Designing a minibinder against cysteine dioxygenase

The target was cysteine dioxygenase from Planctomycetia: MTSGLQTCFIRSVPDLQRVLGEIRRPLDEDELRQLAERIRLDRSAWEPHVQYRSDRFCYRTIYASAWFEVNVIGWRGGQQSSVHDHHGTACCVLVLDGVMTNIDYTSGGDGDLCETGRIQLQPGEILCRSDQAIHCCGNVDPAGDDLATLHLYSPPLLPLEQRRHDRG

The starting minibinder was: SISYVSKKLSEEGKKILKYIERLSKYNPKVKKLLDEFIKKHKNNGEGLKEDFKELVREIYRDIQ

Predicted starting complex, target first:
């Protein structure tokens, strides 16, 4: 590691917001992965941004622009996303704490889904995917410990005018 | 029909509707929500934009 790499690490939410605010175009998957790999948030940096619910997973948008959407997501045991793809959007997920399961699928036409892969990610691990990958993710064990994840989308998954009035 | 609904939406709304329609082909929860929305608004624009915002929020709440 070079000294330049050390000065590129992003160690706080305000710094992440600042870095993203300087980028005025969407990033592709490889570029987004490189950005995500610079993120080093300790518990005190991310924990104020995560929220958990008993009835469903809970996301909180900490940054949104014309080119990025960044969410912190809290998942109690058993809470998962539904099956989806990302419609023209590159995605990277960083596990902050807990264990995330990601399940990939292919569609056989007529709505039949076939699981093609399943992996678990530990804190500090990153999973990135193209917009076309059909998947779901979350905290699959109902008895599992809480999961916290950071999701980076470029361009935004939900267009800016359609989202709640959350501030990062 | 979906065509009638699409004509009432902004260009961004049309793109989102296309995405929701694609999801509905393999996601039964999305299909149920979309079908209910279209049934309500196939010949009736009253409250369509408000209901579309709620449809989008409900679907996007469950995808990440």
């Amino acid at each position: 590691m070079t000294s330049g790499l050390q000065t590129c690490f992003i160690r706080s939410v305000p710094d992440l917001q600042r870095v993203l605010g300087e980028i005025r175009r969407p990033l592709d998957e490889d570029e987004l992965r490189q950005l995500a790999e610079r993120i080093r948030l300790d518990r005190s940096a991310w924990e104020p941004h995560v929220q958990y619910r008993s009835d469903r997973f809970c996301y909180r948008t900490i940054y949104a622009s014309a080119w990025f959407e960044v969410n912190v997501i809290g998942w109690r045991g058993g809470q998962q996303s539904s099956v989806h793809d990302h419609h023209g959007t590159a995605c990277c997920v960083l596990v902050l704490d807990g264990v995330m399961t990601n399940i990939d699928y292919t569609s056989g036409g007529d709505g039949d889904l076939c699981e093609t892969g399943r992996i678990q990610l530990q804190p500090g691990e990153i999973l990135c995917r193209s917009d076309q990958a059909i998947h779901c993710c979350g905290n699959v064990d109902p008895a599992g410990d809480d999961l916290a994840t950071l999701h980076l989308y470029s361009p935004p998954l939900l267009p800016l005018e359609q989202r709640r009035h959350d501030r990062g | 029909s979906i065509s009638y609904v699409s004509k009432k939406l902004s260009e961004e709304g049309k793109k989102i509707l296309k995405y929701i329609e694609r999801l509905s082909k393999y996601n039964p929860k999305v299909k149920k929500l979309l079908d209910e929305f279209i049934k309500k608004h196939k010949n009736n624009g009253e409250g369509l934009k408000e209901d579309f915002k709620e449809l989008v929020r409900e679907i996007y709440r469950d995808i990440q």

All structures and binding outcomes here are predictions, with no measurements behind them.

The first candidate combined R22->W and Q64->M. Binder R22 formed a salt bridge with target D85, while the C-terminal Q64 hydrogen-bonded to target N71 and Y153. The result was a predicted loss. Tryptophan merely rested against D85, and methionine kept the packing without the side-chain hydrogen bonds, so either missing polar interaction could have been responsible.

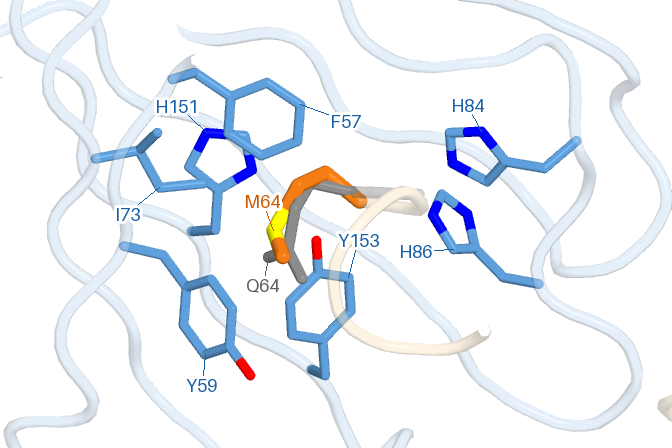
Q64->M near target F57, Y59, I73 and Y153, with the old side chain gray, the new one orange and target residues blue. Dashes in these pictures mark polar contacts in a single prediction; a bond that most other predictions lack is treated as absent in the text.

Next came R61->W and I63->Y in helix 4, where the arginine lay against the like-charged target R56 and the isoleucine against target H84 and L157. This too gave a predicted loss. Tryptophan reached target Y59, but tyrosine traded L157 for S82, and binder D62 and Q64 each lost a hydrogen bond. The added bulk may have displaced the C-terminus.

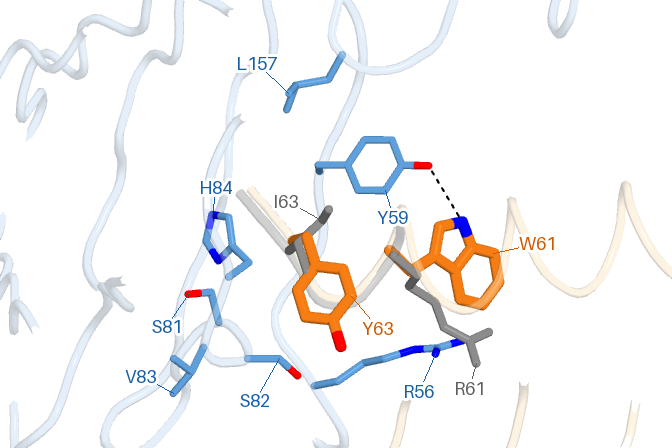
I63->Y and R61->W beside target R56, Y59, S82, H84 and L157.

R22->K changed the helix 2 partner of target D85. Predicted binding was essentially unchanged, and the starting design remained the baseline. Lysine kept the salt bridge and hydrogen-bonded to target Q132, suggesting that either positive side chain would serve.

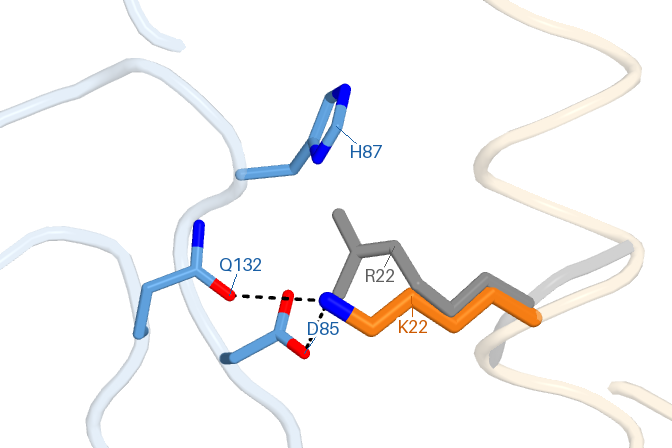
R22->K with target D85, H87 and Q132.

D62->E lengthened a helix 4 residue that held target S82 through its backbone. A predicted gain made this the baseline. The bond between the backbones persisted, while binder E12 and K53 picked up target Q162 and binder N27 packed against target V83. Glutamate added no contact of its own, so a small shift in pose may have supplied the benefit.

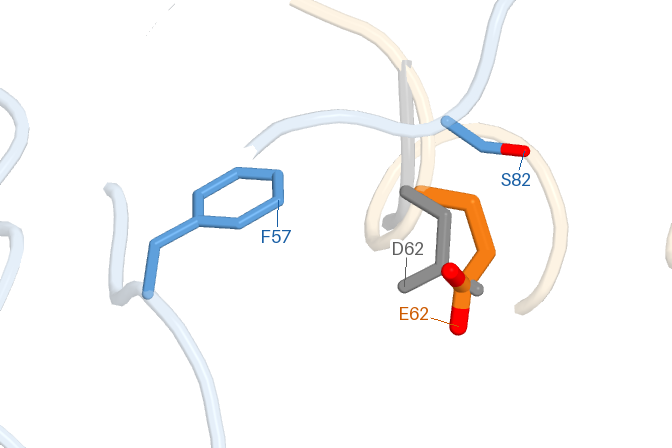
D62->E next to target F57 and S82.

Q64->Y replaced the terminal glutamine, which now touched target F57 and I73 and hydrogen-bonded to N71. The predicted loss was large. Tyrosine found target Y59, Y153 and L157 and bonded to E69, but the terminal backbone bonds to target H151 and Y153 vanished, and binder I16 and Y19 left target L158. In these surroundings the ring apparently fitted only at a cost elsewhere.

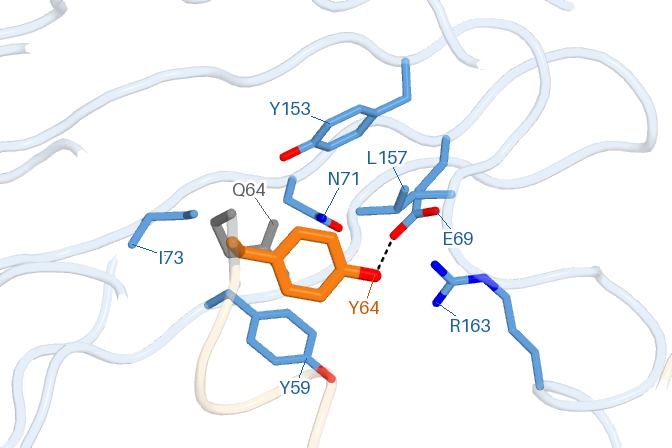
Q64->Y among target Y59, E69, I73, Y153 and L157.

Another candidate paired Q64->Y with E12->T, at a helix 2 glutamate that touched target Q162. Predicted binding came out level with the baseline, which was retained. Threonine touched target P159 and hydrogen-bonded to E161, while tyrosine sat much as before. E12->T thus seemed to offset the tyrosine's penalty, perhaps by removing a negative charge near E161.

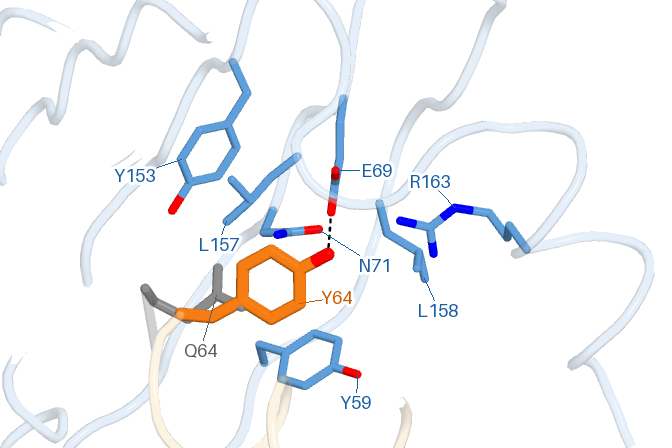
Q64->Y in the E12->T candidate, with target Y59, E69, Y153 and L157.

Q64->Y was then combined with Y60->A. Binder Y60, in helix 4, lay against target Y59, L158 and R163 and hydrogen-bonded to E69 and N71. The pair produced a predicted gain and became the baseline. Alanine touched only Y59, while binder Y64 took over E69, N71 and L158, bonding to E69 and the L158 backbone. Since Q64->Y alone had fared badly, the two binder tyrosines had probably competed for one site, which alanine vacated.

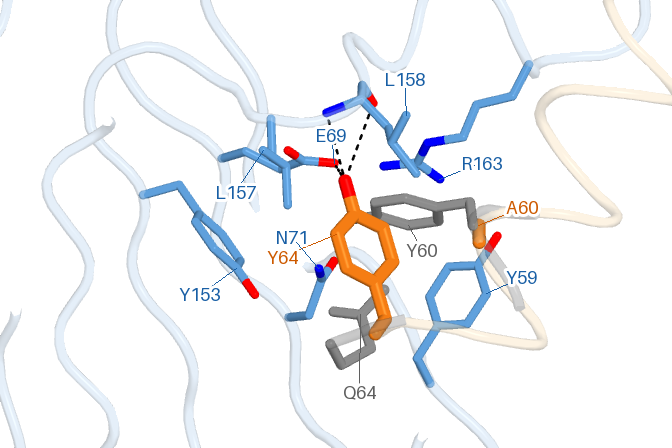
Q64->Y and Y60->A with target Y59, E69, N71 and L158.

I59->Y and E62->S altered a helix 4 isoleucine that grazed target L158 and the glutamate whose backbone bonded to target S82. A large predicted loss followed. The new tyrosine hydrogen-bonded to target H87, but serine lost the S82 bond and binder Y19 released the backbone of target D85. Those backbone anchors were probably worth more than the new contact.

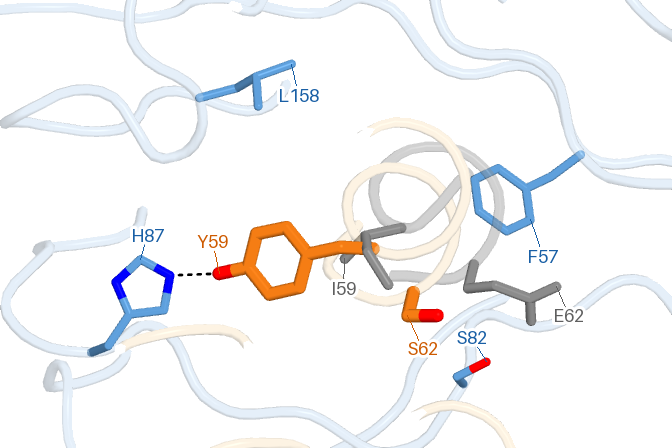
E62->S and I59->Y near target F57, S82, H87 and L158.

F52->D came with I63->V. Binder F52 only brushed target Q162, whereas I63 sat against target H84 and L158. The modelled loss was again large. Aspartate made no lasting target contact, and valine kept H84 but fell short of L158. Thinner packing may have contributed, as may a charge where phenylalanine could have supported the binder's fold.

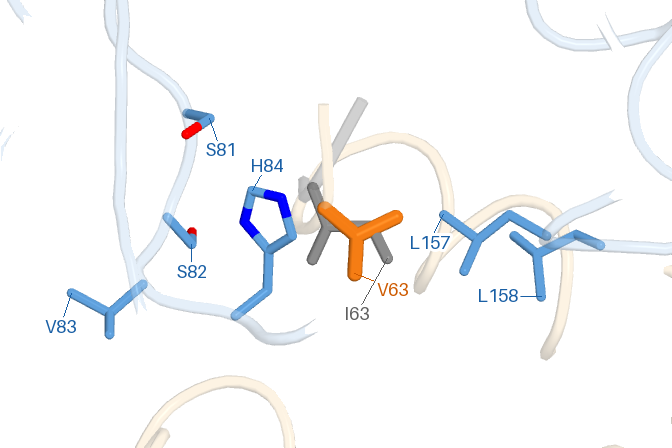
I63->V alongside target H84, L157 and L158.

I16->V and R61->K changed a helix 2 contact with target P159 and Q162 and a helix 4 contact with target R56. They brought a predicted gain, and both entered the baseline. Each kept its partners, with lysine still facing a like charge. Binder Y19 regained packing against target D85, but the contacts offered no clear explanation.

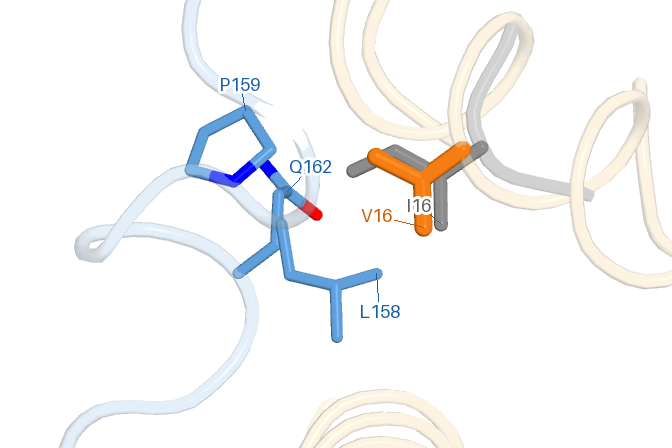
I16->V with target L158, P159 and Q162.

V16->N and K25->H, both in helix 2, replaced the valine on target P159 and Q162 and a lysine with no stable target partner. The prediction was a loss. Histidine also stayed unengaged, asparagine only skimmed the surface, and binder E12 lost its hydrogen bond to Q162. A polar amide probably suited the proline ring less well than valine did.

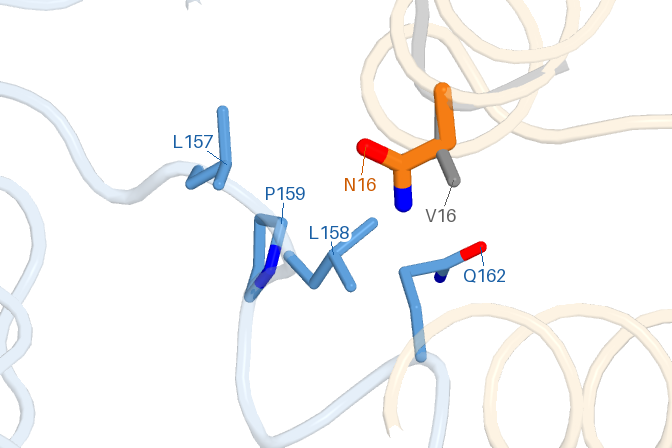
V16->N near target L157, P159 and Q162.

R57->F and I63->L followed. Binder R57 touched target H165 and bonded to the R163 backbone, while binder I63 touched target L158 and bonded through its backbone to H84. Together they caused a large predicted loss. Phenylalanine moved to target R164, leucine kept only packing against H84, and the salt bridge from binder K53 to target D166 broke. Helix 4 had seemingly loosened at several points.

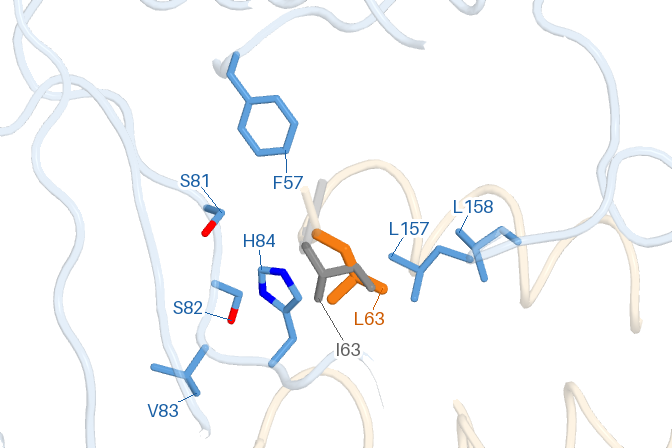
I63->L among target S82, H84, L157 and L158.

N27->S and Y64->V shortened a loop asparagine bonded to target S82 and V83 and the terminal ring lodged among target Y59, E69, L158 and R163. Predicted binding suffered a large loss. Serine hardly reached its partners, and valine shifted toward target I73, W75 and H151. Both positions gave up side-chain hydrogen bonds, which new backbone bonds at the terminus apparently could not replace.

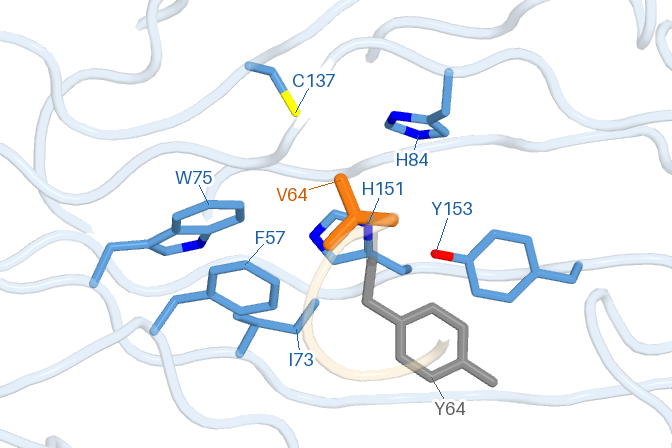
Y64->V with target F57, I73, W75 and H151.

R22->L and V56->W replaced the arginine paired with target D85 and a helix 4 valine tucked against target L158, Q162 and R163. The computed loss was large, and the binder could not be placed reliably. A missing salt bridge and an oversized ring were plausible causes, though there were no trustworthy contacts to check.

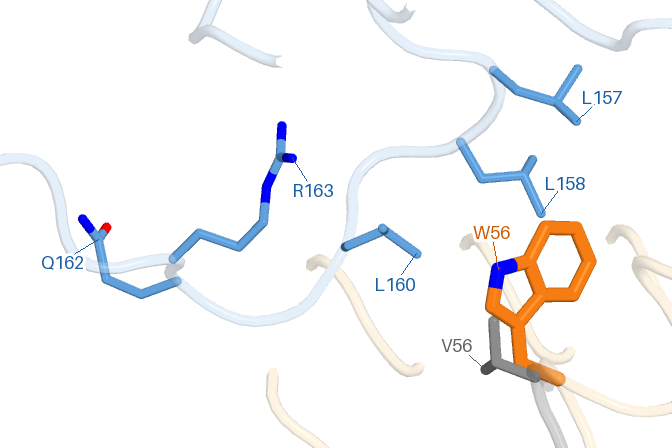
V56->W near target L158, Q162 and R163.

K25->H was also tried with N27->F. The lysine had no regular target partner, while the asparagine bonded to target S82 and the V83 backbone. Here too there was a large predicted loss, with no dependable binding geometry. Phenylalanine cannot make the amide's hydrogen bonds, which made it the likelier cause, although the histidine was never tested alone.

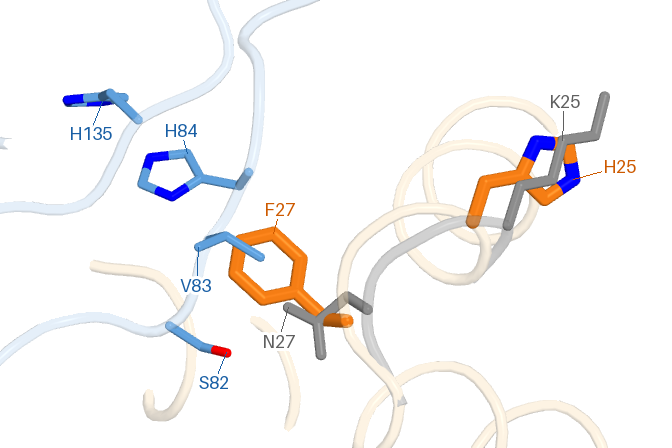
N27->F and K25->H, overlaid on the baseline's pose, with target S82, V83, H84 and H135.

E12->R and F52->L changed the glutamate that touched target P159 and bonded to Q162, and the phenylalanine at the edge of Q162. This amounted to a predicted loss. Both new side chains touched target L160, as did binder V16 and V56, while positions 12 and 16 left Q162. Packing on L160 appeared to be a poor exchange.

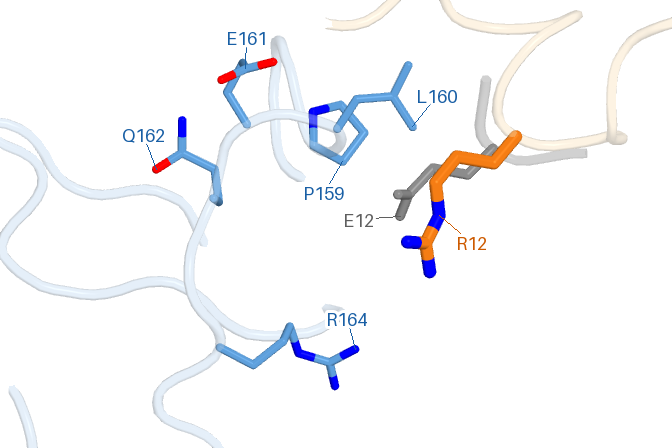
E12->R beside target P159, L160, E161 and Q162.

V56->L alone enlarged the valine nestled against target L158, Q162 and R163. A loss was predicted. Leucine retained only Q162, and binder E12 and V16 each lost an interaction with that residue. The site seemed to have little room for anything longer than valine, consistent with the tryptophan candidate.

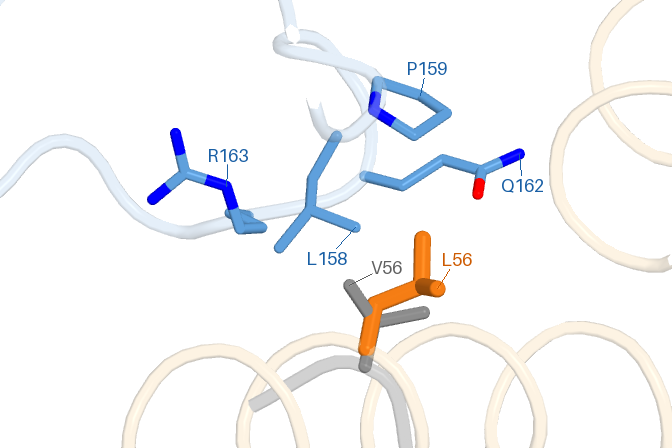
V56->L with target L158, Q162 and R163.

Y19->T and Y26->L removed two helix 2 rings that bonded to the backbone of target D85. The former also covered target L157 and L158, and the latter V83, H84, L113 and I134. The pair registered a predicted loss. Threonine scarcely reached L157, and leucine packed against H84, D85 and I134 without hydrogen bonding. Both reach and hydroxyl groups probably mattered.

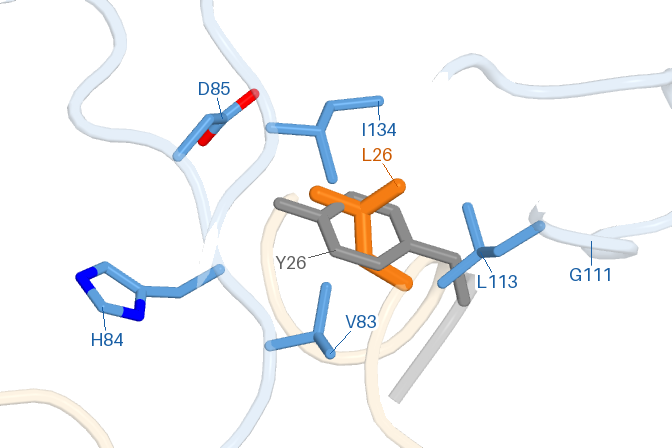
Y26->L among target V83, H84, D85, L113 and I134.

The best design, a large predicted gain over the start with a confidently modelled interface, carried I16->V, Y60->A, R61->K, D62->E and Q64->Y: SISYVSKKLSEEGKKVLKYIERLSKYNPKVKKLLDEFIKKHKNNGEGLKEDFKELVREIAKEIY

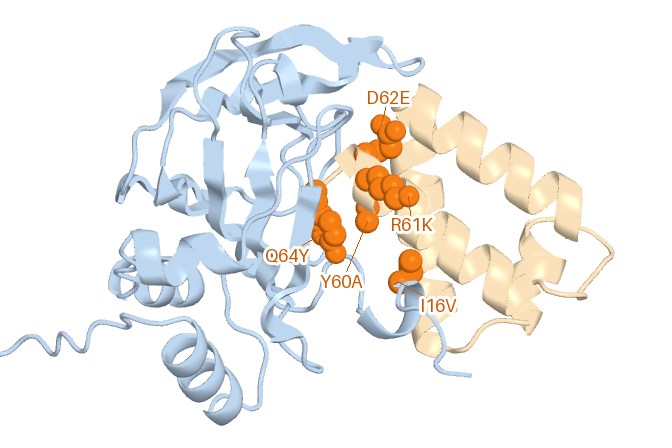
The final complex, with the target pale blue, the binder pale orange and the substituted side chains as orange spheres.

Overall, the predictions favored polar anchors along target S82 to D85: tyrosines at binder positions 19 and 26, a positive charge at 22, asparagine at 27, and backbone hydrogen bonds from E62 and I63. Against target L158 to R163, they favored compact valines at binder positions 16 and 56, supported by hydrogen bonds from E12 and R57. The site around target Y59, E69 and Y153 suited a tyrosine at binder position 64, with alanine at 60 to make room. The predictions argued against tyrosines at both 60 and 64 unless otherwise compensated, and against extra bulk at 56. Less certainly, because those substitutions came in pairs, they also disfavored a polar residue at 16, a hydrophobic one at 22, and replacing the isoleucine at 63.